# Tuning an antibody against zebrafish TBCCD1

The starting design was an antibody Fv modelled against the strands and neighbouring loops of zebrafish TBCC domain-containing protein 1 (tbccd1). All structures and outcomes here came from computer prediction, not laboratory measurement.

Target sequence: PPGSRLVLMSQVCKQTLAKDSEKLNDVNIKLHRCSEAFIYLLSPLWSVTLDKCRNSTLVLGPVRTSVHIQSCENVRVVCVAGRLTIGGSFNCTIHSLTPTRPLLLPGNASLTLGPFHTQYPTLEDHMASAGLAVVPNLWNQPLLFGV

Starting design: VH: QVQLVQSGAEVKKPGASVKVSCKASGYTFTRYAMNWMRQAPGQGLEWMGWIIPNLGIATYADKFQGRVTFTLDTSISTAYMELSRLRSDDTAVYYCARDYGFTWEFDYWGQGTLVTVSS VL: DVVMTQSPLSLPVTLGQPASISCRSSQSLVHSDGNTYLHWYLQKPGQSPQLLIYKVSNRDSGVPDRFSGSGSGTDFTLKISRVEAEDVGVYYCMQGTYYPYTFGQGTKLEIK

Folding the sequences together gives this model.
Amino acid sequence: PPGSRLVLMSQVCKQTLAKDSEKLNDVNIKLHRCSEAFIYLLSPLWSVTLDKCRNSTLVLGPVRTSVHIQSCENVRVVCVAGRLTIGGSFNCTIHSLTPTRPLLLPGNASLTLGPFHTQYPTLEDHMASAGLAVVPNLWNQPLLFGV
Amino acid sequence: QVQLVQSGAEVKKPGASVKVSCKASGYTFTRYAMNWMRQAPGQGLEWMGWIIPNLGIATYADKFQGRVTFTLDTSISTAYMELSRLRSDDTAVYYCARDYGFTWEFDYWGQGTLVTVSS
Amino acid sequence: DVVMTQSPLSLPVTLGQPASISCRSSQSLVHSDGNTYLHWYLQKPGQSPQLLIYKVSNRDSGVPDRFSGSGSGTDFTLKISRVEAEDVGVYYCMQGTYYPYTFGQGTKLEIK
Repeated sequence: PPGSRLVLMSQVCKQTLAKDSEKLNDVNIKLHRCSEAFIYLLSPLWSVTLDKCRNSTLVLGPVRTSVHIQSCENVRVVCVAGRLTIGGSFNCTIHSLTPTRPLLLPGNASLTLGPFHTQYPTLEDHMASAGLAVVPNLWNQPLLFGV
Repeated sequence: QVQLVQSGAEVKKPGASVKVSCKASGYTFTRYAMNWMRQAPGQGLEWMGWIIPNLGIATYADKFQGRVTFTLDTSISTAYMELSRLRSDDTAVYYCARDYGFTWEFDYWGQGTLVTVSS
Repeated sequence: DVVMTQSPLSLPVTLGQPASISCRSSQSLVHSDGNTYLHWYLQKPGQSPQLLIYKVSNRDSGVPDRFSGSGSGTDFTLKISRVEAEDVGVYYCMQGTYYPYTFGQGTKLEIK
């Protein structure tokens, strides 16, 4: 069932990890302590958490529920997501399409937010399957919480 | 028929910059990462980095960080590599190559651009 | 950086005879996804490199079946069962498992 599986990608270092397999459809992803990595997960996903990653680039297929970025440093993220939450992160750049206001928790510094403008052949189909087709983009309307 | 056509040979003096173009045709430009390699005369191949056209995100090998910039113009399906503060050991043939599926399988290469740096 | 070491660096071969090129990496090329991103390229005289073998043993489209790749971990081999005149050039192994991506020094195949 959707959202029932967790895939942990831990300590991916100095590698490019690219997946577009239907096996990742509606999966929860946790990326933990990845460094100097380029990670492309081009499937419709259920949720994504980035925790303690550094010096890395992530390009995600549409995420039905949420993308959480926590305790990251020098990370670039490109995503379409239902919700976007960022905390404890330094010198990160997030290009997003999200129909909810990005939630900025305490501990962030030097964040750059920008609009999503990525394309790949099945992107529109993936957006539809994640329930994110034809939604407004609120990337530039962050909400500060606990600050 | 996939083609990558690069700009012509260049002669530069030390300290100058050079910008090499790579025009793609025969495929959807934005689906594939563009990689840059170089090959000094009589030497092997060296990877310089890559750019993802739709994202505009470039990654540079540490050796070139601070001296190389990858850019692109998606309206004409063209990638650019600019290398600054040229030295004589930058003399090389510079290649663009398409990355098939983020697997570093460079399935199509440009014809190469000779850049000569001499005083 | 991962060092890719090829041998021999020069390979004179009689037409119709087999050829074998070795490539050794300074560390395992098995990626965290289970694949081994070891590729072989041929650069014919005056031309750009061209892909021959990807992921150790898979021939690219249009590559004759006299070319084969094998190996695992740190040791890899490219074999040509019967060398033809069109096979002349420099062969490079390349690893795409670890950033930065690196090539071997090249093996120059010549007809003697």

Binder residues carry H: or L: for the heavy or light chain, and target residues have no prefix. Numbering runs sequentially along each chain, without an antibody scheme.

The heavy chain's second binding loop, CDR-H2, covered a largely hydrophobic patch including Phe38, Tyr40, Val59 and Val78. In CDR-H3, H:Phe102 met Ala18 and Tyr40 while H:Trp104 touched Thr16, and H:Arg31 of CDR-H1 rested on Pro121. The light chain held Lys14 through Leu17 with packing and hydrogen bonds.

Each design was built from the best one so far, called the baseline, and compared with it.

## 1. H:p.Leu55Phe

H:Leu55 in CDR-H2 lay against Val59, Val78 and Thr118. For the phenylalanine variant, predicted affinity declined. The binder could not be placed reliably, so a poor fit for the larger ring in this setting was only a possibility.

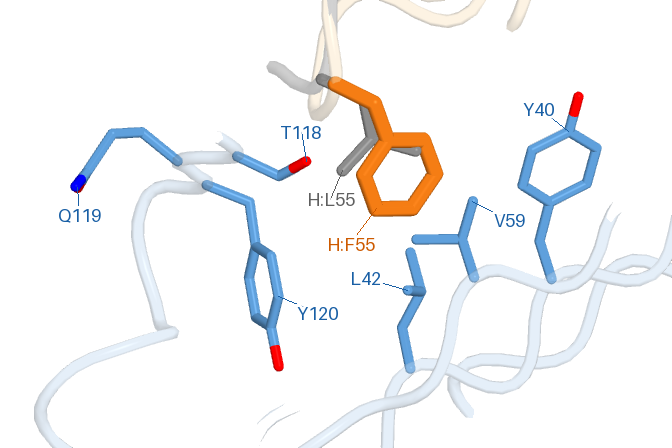
H:p.Leu55Phe near Tyr40, Leu42, Val59 and Thr118, with the old binder overlaid on the new pose, the old side chain gray, the new one orange and target residues blue. These views use one predicted model apiece and draw its polar contacts as dashes; the description keeps to bonds found in a majority of the models.

## 2. H:p.Trp50Asp

H:Trp50 in CDR-H2 contacted Phe38 and Tyr40. Modelling aspartate there suggested poorer binding to the target. No dependable pose emerged, but trading a broad ring for a small charged group plausibly left those aromatic residues without a suitable partner.

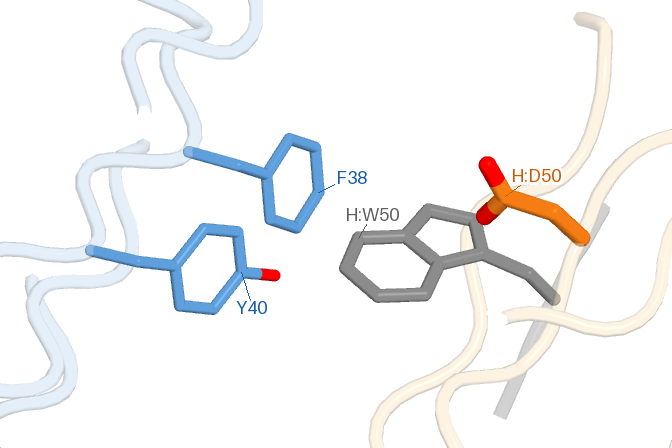
H:p.Trp50Asp beside Phe38 and Tyr40.

## 3. H:p.Ala33Tyr, H:p.Asn54Ile and H:p.Tyr100Ser

H:Asn54 in CDR-H2 touched Gln119 and hydrogen-bonded to its backbone. H:Ala33 in CDR-H1 and H:Tyr100 in CDR-H3 had no lasting target contacts. The binder bearing all three substitutions was predicted to stick about as well as the baseline, which stayed in place.

H:Tyr33 packed against Tyr40 and hydrogen-bonded to it, while H:Ile54 touched Thr118 and Gln119 without the old bond. Gains and losses may have cancelled.

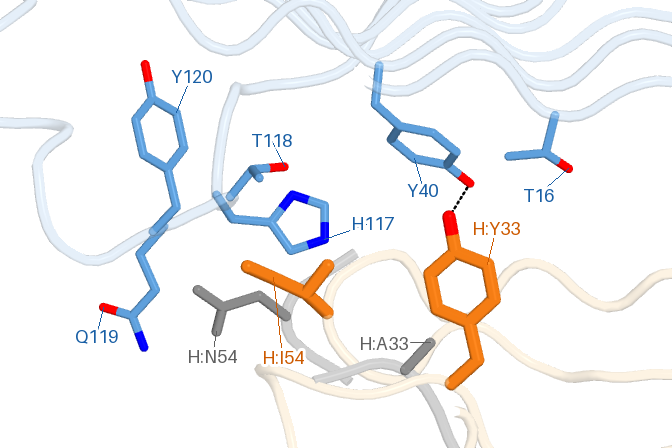
H:p.Asn54Ile and H:p.Ala33Tyr with Tyr40, Thr118 and Gln119.

## 4. H:p.Leu55Phe, H:p.Ala58Glu and L:p.Asn35Lys

H:Leu55 contacted Val59, Val78 and Thr118, whereas H:Ala58 in CDR-H2 and L:Asn35 in CDR-L1 lacked regular target partners. For this variant, computed affinity fell. The pose was too uncertain to interpret, and the two added charges did not rescue the phenylalanine.

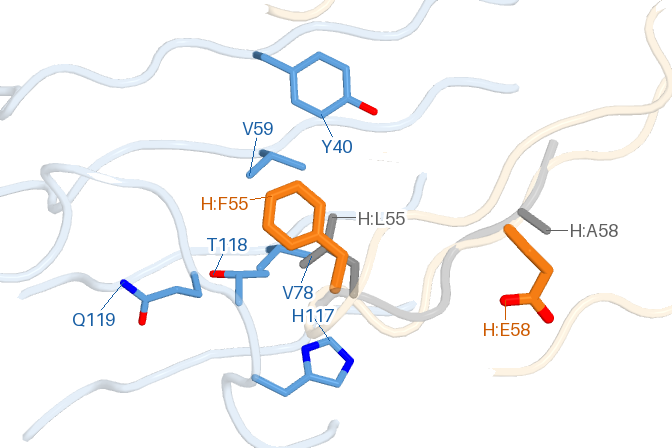
H:p.Leu55Phe and H:p.Ala58Glu with Tyr40, Val59, Val78 and Thr118.

## 5. H:p.Leu55Phe and H:p.Thr59Lys

This design replaced the same leucine along with H:Thr59, which leaned on Phe38. Evaluating the pair suggested better predicted binding, and it became the baseline.

H:Phe55 met Tyr40, Leu42, Val59 and Thr118, and H:Ile57 gained contact with Phe38. H:Lys59 had no persistent target contact, yet it was the only difference from design 1. It may have helped the loop accommodate the ring, though its own contacts offered no explanation.

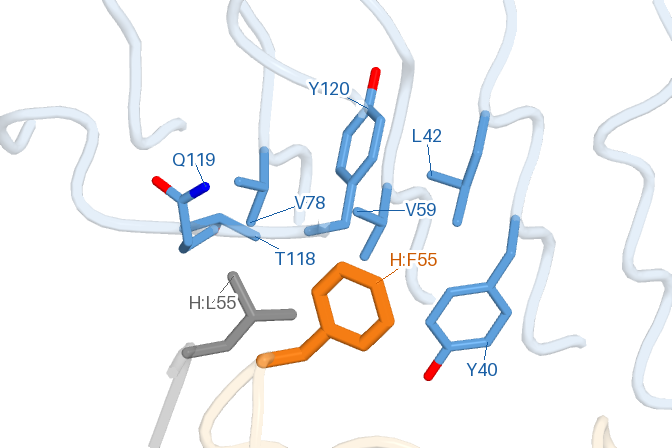
H:p.Leu55Phe among Tyr40, Leu42, Val59, Val78 and Thr118.

## 6. H:p.Ile52Ser, H:p.Asn54Ile, H:p.Ala58Thr and L:p.Asn35Lys

H:Ile52 in CDR-H2 now only grazed Tyr40, and H:Asn54 bonded to the Gln119 backbone. H:Ala58 and L:Asn35 made no consistent contact. The binder bearing these substitutions was predicted to stick better than the baseline, and all four were carried forward.

H:Ile54 and H:Ile57 settled against Tyr40, H:Ser52 brushed it, and H:Thr58 skimmed Phe38. L:Lys35 found no stable partner, while L:Ser32 recovered a backbone hydrogen bond to Gln15 lost in design 5. The smaller serine perhaps let the isoleucines close around Tyr40, but no substitution could be credited alone.

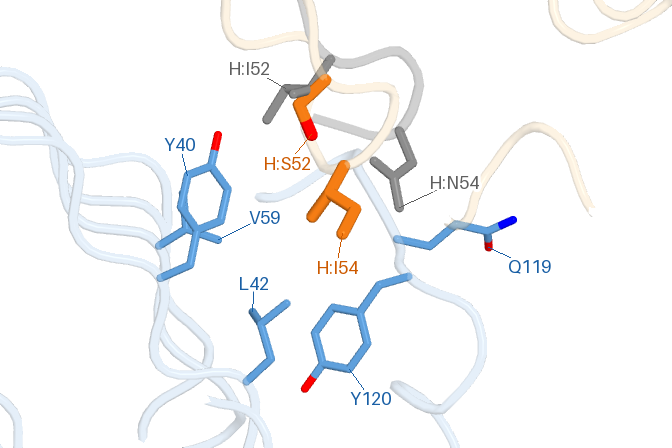
H:p.Asn54Ile and H:p.Ile52Ser with Tyr40, Leu42 and Gln119.

## 7. H:p.Thr58Ala

H:Thr58 made only glancing contact with Phe38. With alanine restored, predicted affinity declined.

H:Ala58 did not engage the target, and its neighbours shifted. H:Ile54 and H:Ile57 lost Tyr40, H:Phe55 traded Val78 for Tyr40, and L:Lys35 approached the similarly charged Lys19. Threonine may have steadied the loop in this particular sequence.

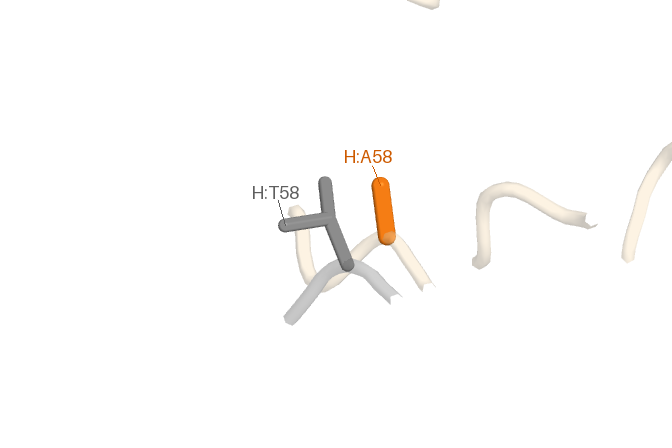
H:p.Thr58Ala, with no target residue near enough to show.

## 8. H:p.Lys59Thr, H:p.Gly101Arg and L:p.Lys35Asn

By now H:Lys59 rested on Phe38, while H:Gly101 in CDR-H3 and L:Lys35 lacked lasting contacts. Modelling the three substitutions suggested far poorer binding.

H:Thr59 still touched Phe38 and H:Arg101 formed a salt bridge with Asp20, but L:Thr97 lost its backbone hydrogen bond to Gln15. Replacing a flexible glycine might have strained CDR-H3, although removing either lysine could also have mattered. A new salt bridge did not guarantee a better prediction.

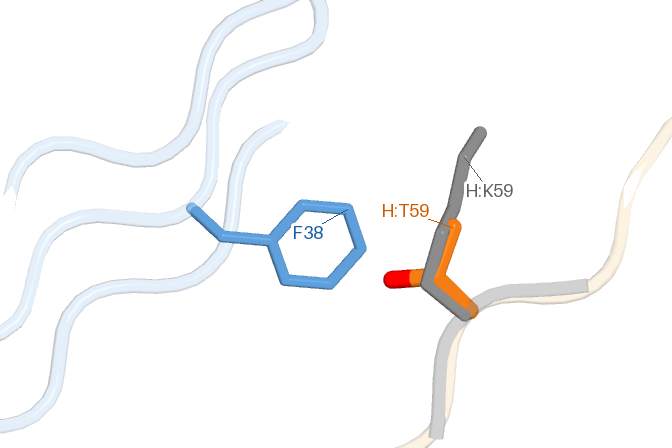
H:p.Lys59Thr beside Phe38.

## 9. H:p.Thr58Ala and H:p.Thr103Lys

H:Thr58 skimmed Phe38, and H:Thr103 in CDR-H3 had no regular target partner. The binder bearing both substitutions was expected to stick better than the baseline, and replaced it.

H:Ala58 brushed Phe38, H:Ile57 lost Tyr40, and H:Lys103 made no sustained contact. Because alanine alone had hurt in design 7, the gain pointed to the lysine. The contacts did not explain it, leaving loop shape or longer-range electrostatics as possibilities.

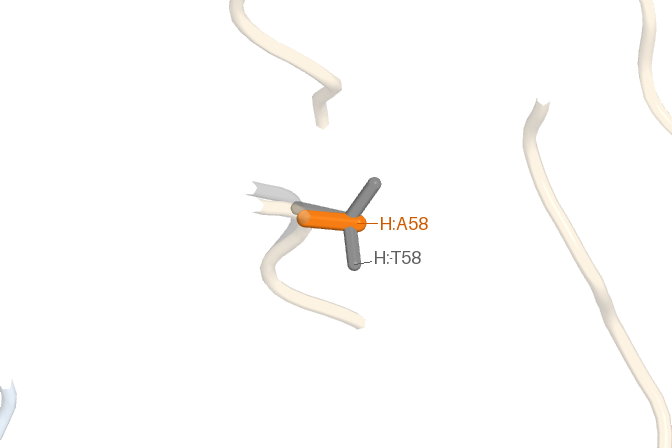
H:p.Thr58Ala, with no target residue within drawing range.

## 10. H:p.Thr30Ser, H:p.Ala33Val and H:p.Gly56Asp

H:Thr30 and H:Ala33 in CDR-H1 and H:Gly56 in CDR-H2 had no stable contacts with the target. For this variant, predicted affinity held about steady, and the baseline was retained. The replacements did not engage the target either, which probably explained the tolerance.

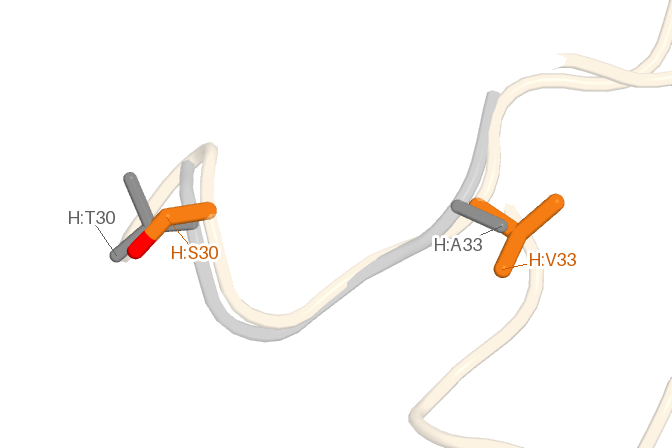
H:p.Thr30Ser and H:p.Ala33Val, with no target residue close enough to appear.

## 11. H:p.Ile57Thr, H:p.Ala58Glu and H:p.Phe102Tyr

H:Ile57 contacted Phe38 and the target's Thr57, H:Ala58 grazed Phe38, and H:Phe102 spanned Thr16, Ala18 and Tyr40. Modelling the substitutions suggested essentially unchanged binding, and they were not kept.

H:Thr57 hydrogen-bonded to Tyr40, H:Glu58 lightly touched Phe38 and Arg76, and H:Tyr102 retained only Ala18. The new bond may have offset the lost packing.

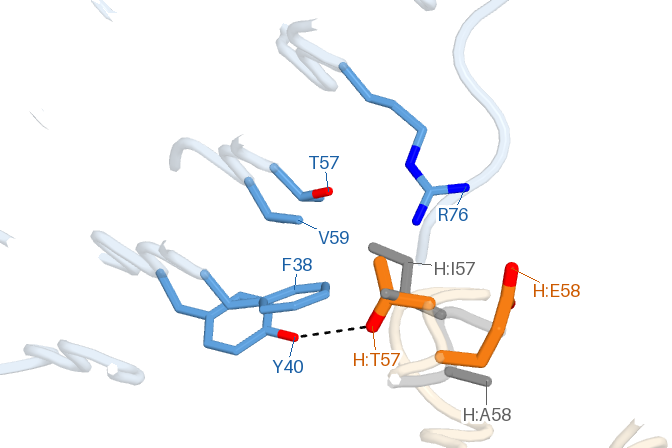
H:p.Ile57Thr and H:p.Ala58Glu with the target's Phe38, Tyr40, Thr57 and Arg76.

## 12. H:p.Ile57Thr

Here only H:Ile57, the partner of Phe38 and the target's Thr57, changed. The binder bearing threonine was predicted to stick about as well as the baseline, which remained. H:Thr57 again bonded to Tyr40, suggesting an even trade of hydrophobic packing for a polar contact between two beta-branched side chains.

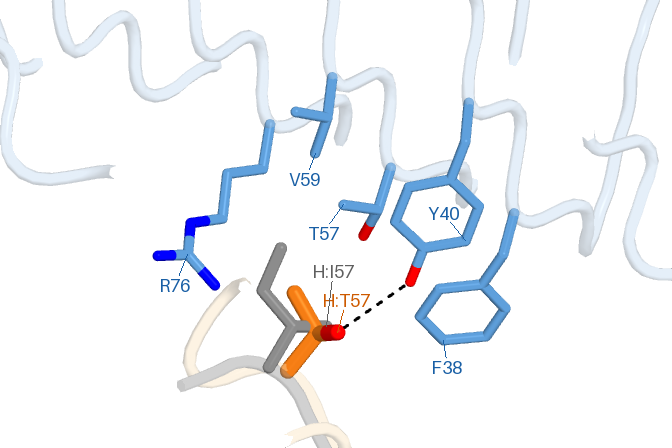
H:p.Ile57Thr near the target's Phe38, Tyr40 and Thr57.

## 13. H:p.Ala33Val and H:p.Ile57Thr

H:Ala33 lacked a consistent partner, while H:Ile57 lay against Phe38 and the target's Thr57. For the double variant, computed affinity stayed about level, so the baseline stood. The hydrogen bond to Tyr40 reappeared, and L:Tyr99 lost Phe38. H:Val33 remained unengaged and seemed to add little.

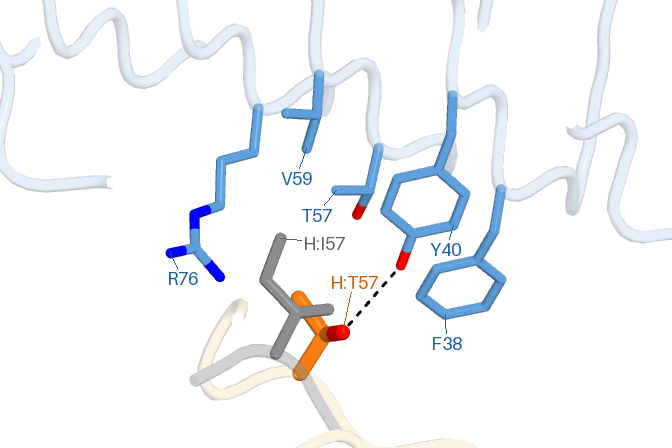
H:p.Ile57Thr with the target's Phe38, Tyr40, Thr57 and Val59.

## 14. H:p.Ala58Glu and H:p.Lys103Thr

H:Ala58 brushed Phe38, and H:Lys103 had no persistent target contact. Modelling this pair suggested poorer binding.

H:Glu58 still grazed Phe38 and H:Thr103 found no partner, but L:Thr97 lost its backbone bond to Gln15. Glutamate had been tolerated alongside other changes in design 11, so losing the lysine was the likelier cause, in keeping with design 9.

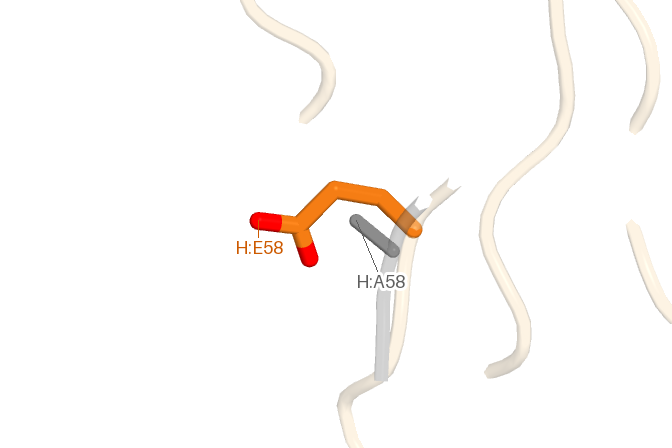
H:p.Ala58Glu, with no target residue near enough to draw.

## The best design

Design 9 finished best, with far better predicted binding than the start and a moderately confident modelled interface. It carried H:p.Ile52Ser, H:p.Asn54Ile, H:p.Leu55Phe, H:p.Thr59Lys, H:p.Thr103Lys and L:p.Asn35Lys.

Final design: VH: QVQLVQSGAEVKKPGASVKVSCKASGYTFTRYAMNWMRQAPGQGLEWMGWISPIFGIAKYADKFQGRVTFTLDTSISTAYMELSRLRSDDTAVYYCARDYGFKWEFDYWGQGTLVTVSS VL: DVVMTQSPLSLPVTLGQPASISCRSSQSLVHSDGKTYLHWYLQKPGQSPQLLIYKVSNRDSGVPDRFSGSGSGTDFTLKISRVEAEDVGVYYCMQGTYYPYTFGQGTKLEIK

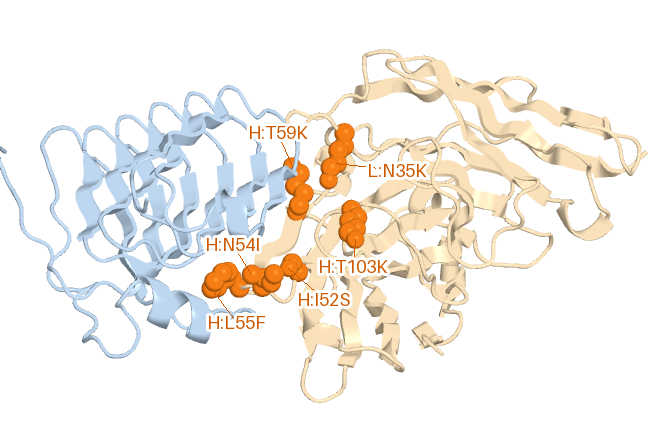
The final complex, with the target pale blue, the binder pale orange and side chains differing from the start as orange spheres.

## What this target wants from a binder

The predictions favored aromatic and aliphatic side chains over the hydrophobic patch: H:Trp50 on Phe38, H:Ile54 and H:Phe102 on Tyr40, and H:Phe55 on Val59, Val78 and Thr118. H:Phe55 was favored only in designs that also had H:Lys59. Heavy position 57 accepted either isoleucine for packing or threonine for hydrogen bonding.

The favored design also held Lys14 through Leu17 with hydrogen bonds from L:His31, L:Ser32, L:Thr97 and L:Tyr99, supported by H:Trp104 on Thr16, although none of these positions was varied. Lysine was preferred to threonine at heavy position 103 despite lacking a direct partner.

The predictions argued against aspartate at heavy position 50, and against combining H:Arg101 with the loss of H:Lys59 and L:Lys35. They also favored judging substitutions in context, since both H:p.Leu55Phe and H:p.Thr58Ala hurt alone yet belonged to improved designs when paired with a new lysine.